Client: The target is a chorismate mutase from Actinomycetes, possibly just one domain of it, and the binder is a 92-residue minibinder.

Target sequence: MTELNELRARLDEVDERMLAAITARFDVIREIAKHKAVAGIAMMQPTRVSYVRQRYADHAKSLGVAPERLAAIAGELIAAACQLEDELMDDERLRATEHTE

Starting binder: DEVHVKLEGKEALELLKEALLSQGFKPRRADEDGENFKLRNEKGFIVYVAVEDNTVAVMIIDPNGRVYIFELENPTQEEIDDLMDVLRRIAQ

Where do they meet?

Consultant: The binder's strands cover the target's loop from A42 to Q45 and helical stretches from P46 to R53 and G75 to D90. Every structure and change in binding here is computed, not measured.

Client: In the first round, does A57V with R66K make a stronger or weaker binder than the start?

Consultant: Stronger, by prediction, so both carry forward. On strand 4, alanine 57 touches only target P46, while valine also reaches M44 and V49, plausibly filling out a hydrophobic patch. Binder position 66 hardly touches the target either way, though the swaps' effects can't be separated.

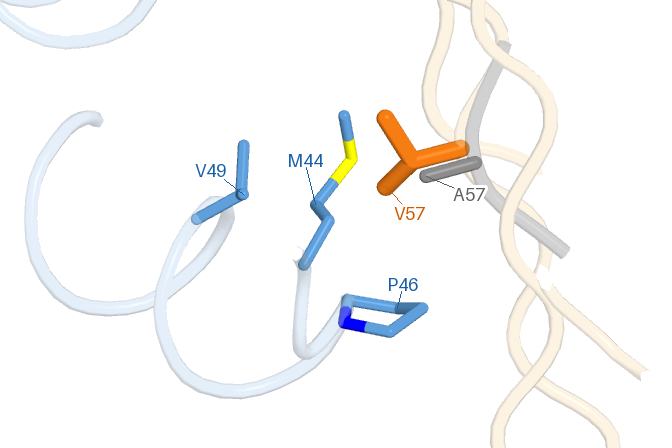
A57V beside target M44, P46 and V49, with the old side chain gray, the new one orange and target residues blue. Only one of the repeated predictions is pictured each time, with dashes for its possible hydrogen bonds; the text follows the consensus of the predictions, so the two can differ.

Client: Would V67R with E71Q bind more weakly or more strongly than the best design so far?

Consultant: Much more weakly, the predictions say. On strand 5, arginine 67 leaves target E76 for A80 and a hydrogen bond to Q83. Glutamine 71 keeps its bond to target S50 but, being neutral, loses the salt bridge to R53. Either could be costly.

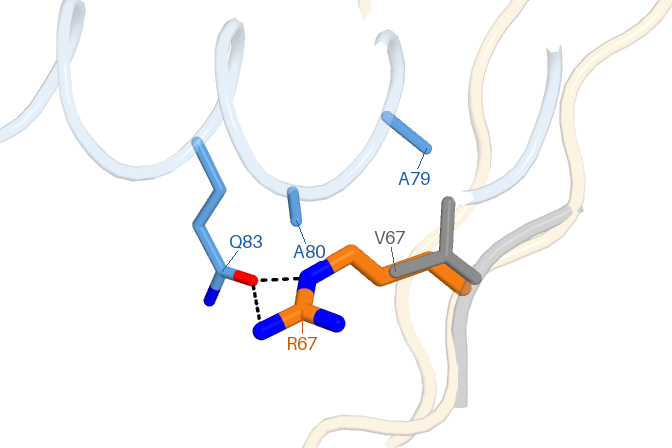
V67R with target A79, A80 and Q83, the old binder laid onto the new pose.

Client: Consider P27V with V49I. Does that raise, lower or preserve binding?

Consultant: It raises predicted binding, and both stay. Neither position, on strands 1 and 3, has steady target contact before or after. Binder M59 picks up target I78, while binder R28 loses its salt bridges to target D86 and D90. The contacts don't explain the gain.

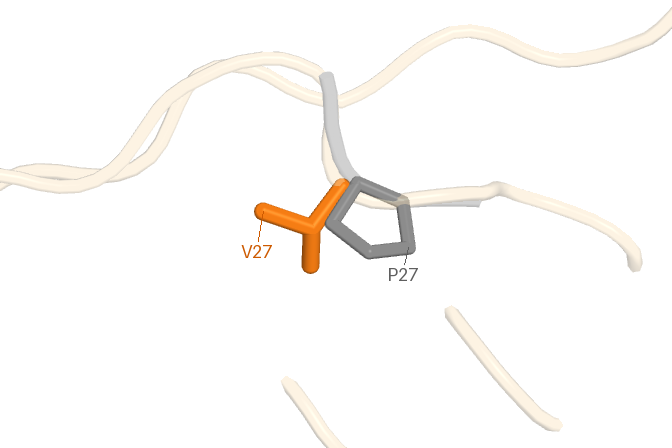
P27V, with no target residue near enough to draw.

Client: Should K38R with Y48E be avoided or adopted?

Consultant: Avoided, as predicted binding drops sharply. Arginine 38, on strand 2, keeps lysine's salt bridge to target D86. On strand 3, tyrosine 48 lies against target M43, M44 and D86 and hydrogen-bonds to D86. Glutamate keeps only the methionines and puts a negative charge near that aspartate, a likely penalty.

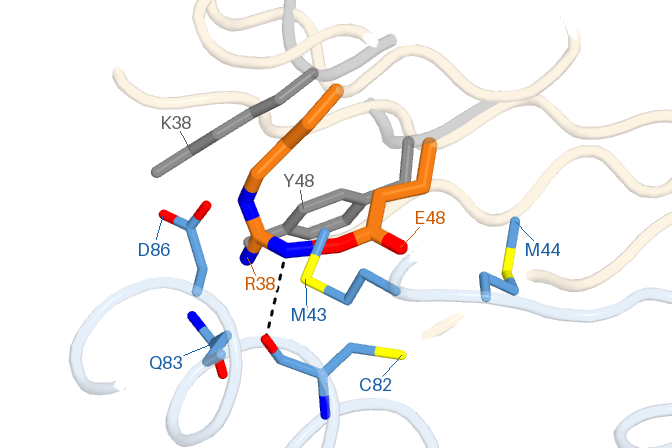
Y48E and K38R with target M43, M44, C82, Q83 and D86.

Client: Up, down or flat: how does V57K with M59E affect binding?

Consultant: Far down in the model, with no reliable placement on the target. Binder V57 and M59, on strand 4, normally cover target M44, P46, V49, I78, A79 and C82. Burying charges against that nonpolar surface is probably too expensive.

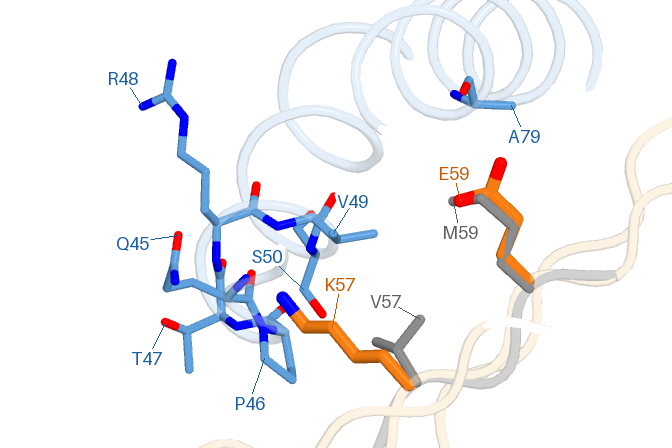
M59E and V57K laid onto the earlier design's pose, near target Q45 through S50 and A79.

Client: Is the A50F and V51A variant stronger or weaker than the best design so far?

Consultant: Predicted to be much weaker. On strand 3, phenylalanine 50 adds target M43, V49 and C82 to alanine's M44 and P46, but binder N36 and Y48 lose packing on the target's loop. The ring may crowd its neighbours. Binder position 51 only grazes target P46 either way.

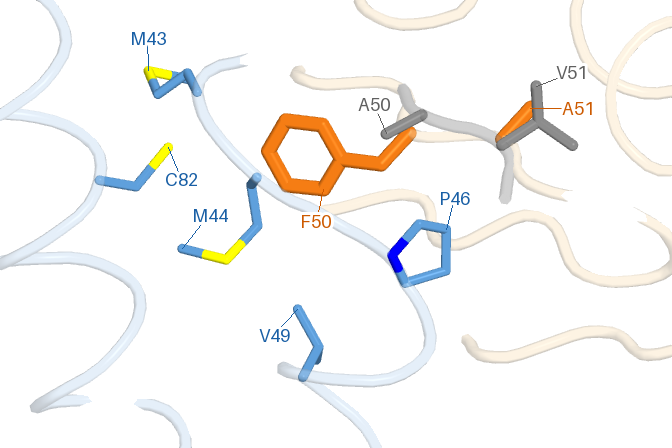
A50F and V51A with target M43, M44, P46, V49 and C82.

Client: Would Y48H with V57A weaken or strengthen binding?

Consultant: Weaken it greatly, most likely. Histidine 48 loses target M44 and the hydrogen bond to D86, and alanine 57 loses target V49. Both smaller side chains seem to leave the patch underfilled.

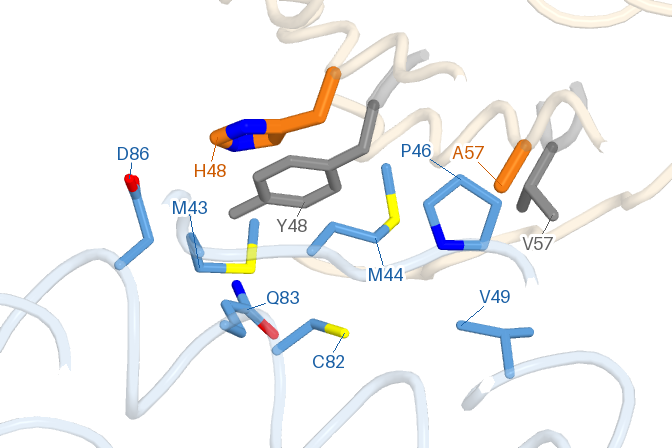
Y48H and V57A with target M43, M44, P46, V49, C82, Q83 and D86.

Client: Consider R29K with T55L. Is binding raised, lowered or preserved?

Consultant: Raised, in the model, making this the best design so far. On strand 1, lysine 29 keeps arginine's salt bridges to target D86 and D90 and adds a hydrogen bond to the D86 backbone. On strand 4, leucine 55 extends threonine's packing from target P46 to T47. Either may help.

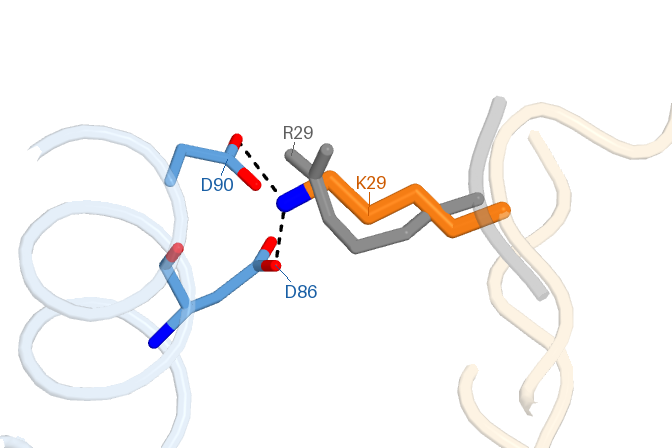
R29K with target D86 and D90.

Client: Should L55F with I61M be avoided or adopted?

Consultant: Avoided, since computed binding falls. Phenylalanine 55 adds target S50, and methionine 61, also on strand 4, adds target A79 to Q83. However, binder M59 slips off target I78 and binder E71 stops packing against target R53, so the extra reach may disturb the fit elsewhere.

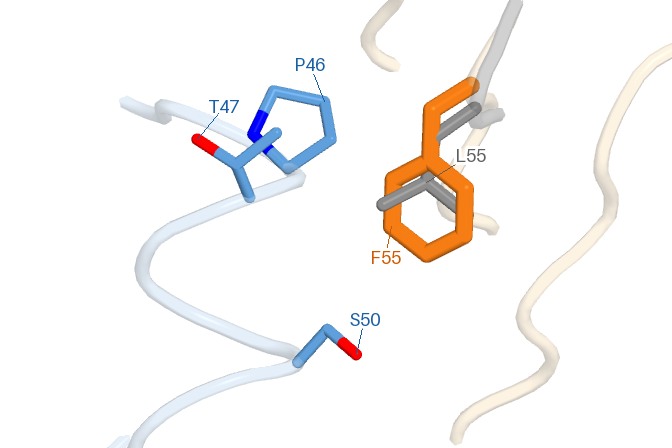
L55F with target P46, T47 and S50.

Client: Up, down or flat for Y48F with L55T?

Consultant: Down, by prediction. Phenylalanine 48 keeps tyrosine's packing but has no hydroxyl to bond with target D86, and threonine 55 gives up target T47. Both losses plausibly matter.

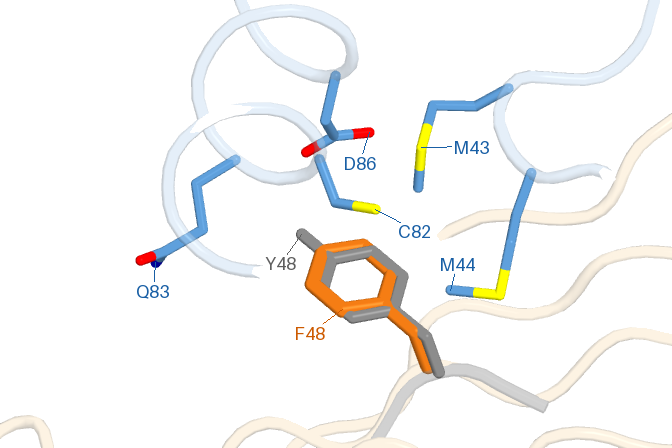
Y48F with target M43, M44, C82, Q83 and D86.

Client: Is L55T with I69L stronger or weaker than the best design so far?

Consultant: Weaker, as modelled. Threonine 55 again loses target T47. On strand 5, leucine 69 stays against target R53 but trades G75 for V49, and binder M59 loses target M44. The recurring L55T is a suspect, but is never tested alone.

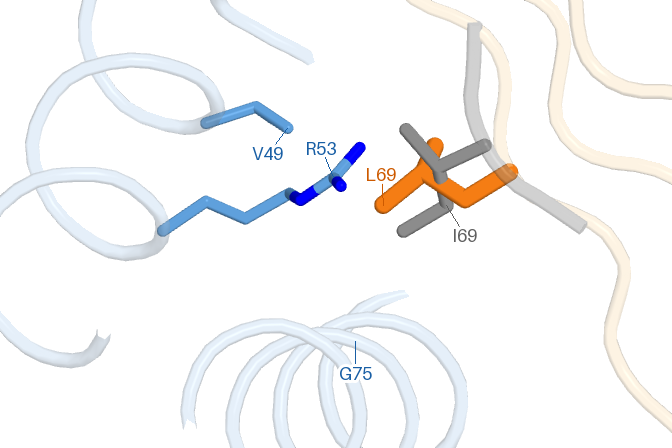
I69L with target V49, R53 and G75.

Client: Would E52V with L55F bind more weakly or more strongly?

Consultant: More weakly, the model suggests. Binder E52, on strand 3, hydrogen-bonds to both the side chain and backbone of target T47, near the start of a helix. Valine can't make those bonds and touches only P46. Phenylalanine 55 again reaches target S50, apparently without compensating.

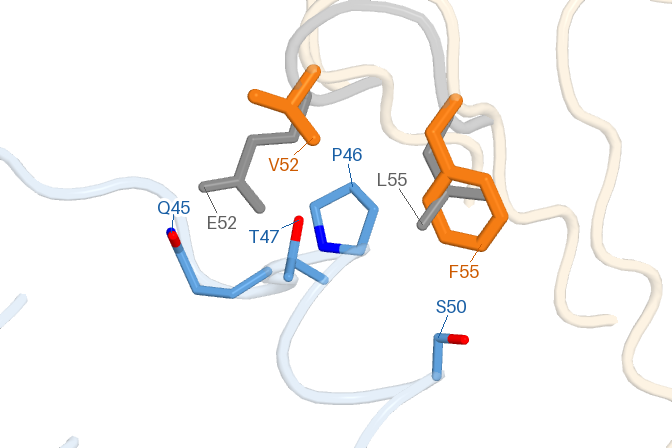
L55F and E52V with target Q45, P46, T47 and S50.

Client: Consider L55I with E71R. Does it raise, lower or preserve binding?

Consultant: It lowers predicted binding. Isoleucine 55, branching closer to the backbone than leucine, misses target T47. Arginine 71 still bonds to target S50 but loses the salt bridge to R53, which probably repels it.

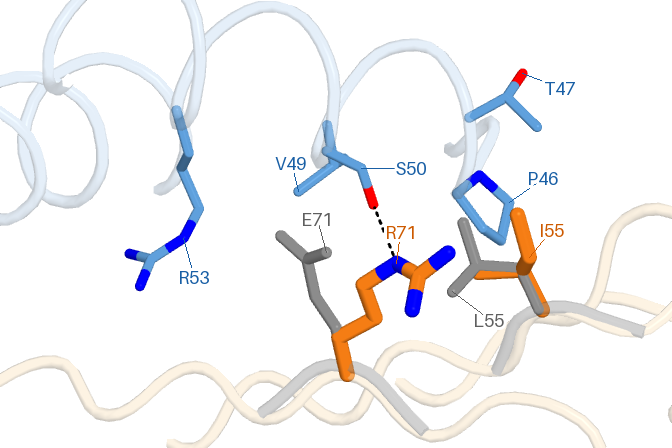
L55I and E71R with target P46, T47, V49, S50 and R53.

Client: Should Y48G with E52F be avoided or adopted?

Consultant: Avoided: predicted binding plunges, and no dependable pose emerges. Glycine removes the ring covering target M43 and M44, and neither new side chain can hydrogen-bond to target D86 or T47. The binder presumably loses its hold in both places.

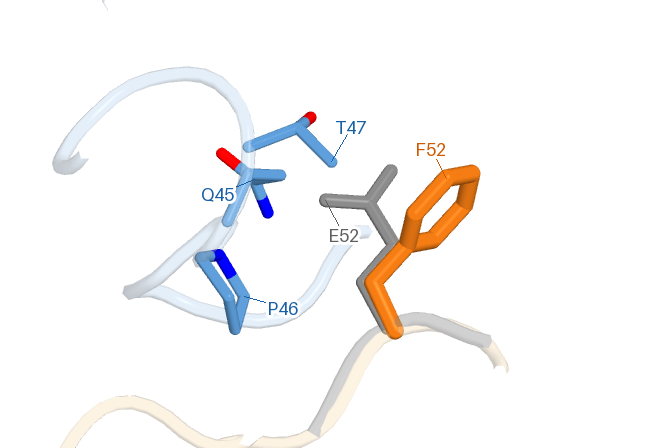
E52F laid onto the earlier design's pose, near target Q45, P46 and T47.

Client: Up, down or flat for K29E with G65Y?

Consultant: Down, in the predictions. Glutamate 29 finds a salt bridge to target R93, but faces like charges at D86 and D90, where lysine is attracted. That looks a poor trade. Tyrosine 65, on strand 5, only brushes target E76 and Q83, adding little over glycine.

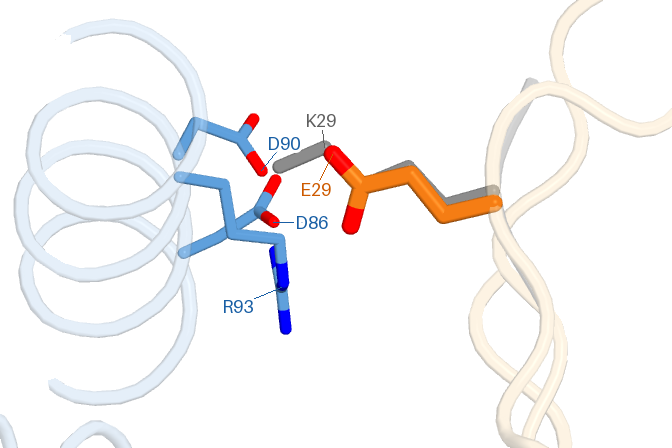
K29E with target D86, D90 and R93.

Client: Is E52P with V57S stronger or weaker than the best design so far?

Consultant: Far weaker, as computed. Proline 52 loses the hydrogen bonds to target T47 and may distort its strand. Serine 57, small and polar, gives up target M44 and V49. Each keeps only target P46.

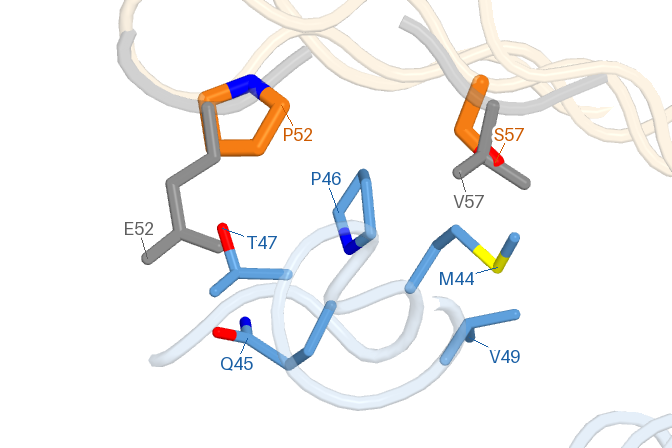
E52P and V57S with target M44, Q45, P46, T47 and V49.

Client: Would Y48D with V67I weaken or strengthen binding?

Consultant: It is expected to weaken it greatly. Isoleucine 67 touches target E76 and A79 just as valine does. Aspartate 48 scarcely reaches target M43 and M44 and loses D86, so it is the likelier cause.

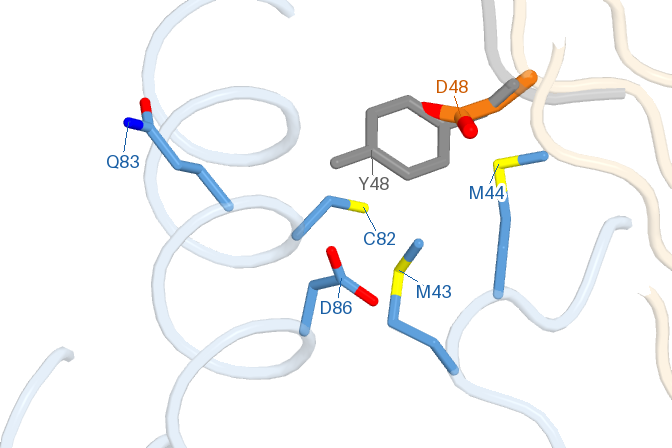
Y48D with target M43, M44, C82, Q83 and D86.

Client: Consider L55W with E71D. Is binding raised, lowered or preserved?

Consultant: Lowered, by prediction. Tryptophan 55 keeps target T47 but loses P46, perhaps through sheer bulk. Aspartate 71 retains the hydrogen bond to target S50 and the salt bridge to R53, but the shorter side chain no longer packs against either.

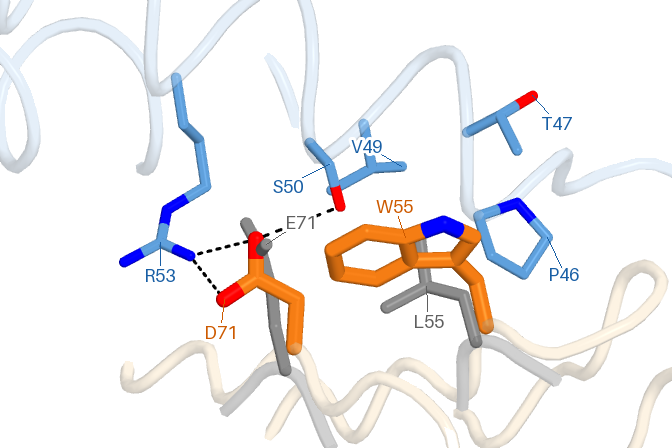
E71D and L55W with target P46, T47, V49, S50 and R53.

Client: Which design is best overall?

Consultant: The one from round eight, carrying P27V, R29K, V49I, T55L, A57V and R66K. It is predicted to bind far better than the start, with a confidently modelled interface.

Final binder: DEVHVKLEGKEALELLKEALLSQGFKVRKADEDGENFKLRNEKGFIVYIAVEDNLVVVMIIDPNGKVYIFELENPTQEEIDDLMDVLRRIAQ

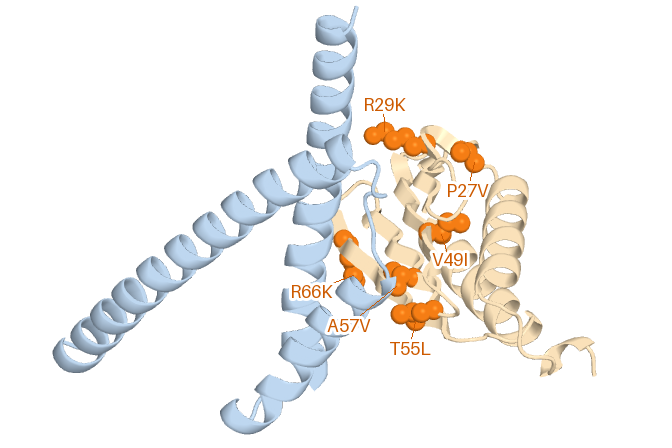
The final complex, target pale blue and binder pale orange, with side chains that differ from the start as orange spheres.

Client: So what does this target want from a binder?

Consultant: Swaps come in pairs, so single preferences are inferred. The predictions favor a snug nonpolar centre: binder A50, L55, V57 and M59 over the target surface around M44, P46, V49 and C82, with binder I61, V67 and I69 along the helices. Binder Y48 supplies both a ring for the target's methionines and a hydroxyl for its D86, and every variant replacing it fares worse.

Around that centre, they favor complementary polar groups: binder K29 and K38 facing the target's acidic D86 and D90, binder N36 bonding to the backbone of target M44, and glutamates at binder 52 for target T47 and at 71 for target S50 and R53. They argue against charges at binder 57 and 59, shrinking 57, aromatic bulk at 50 or 55, acids at 29 or 48, and giving up either glutamate.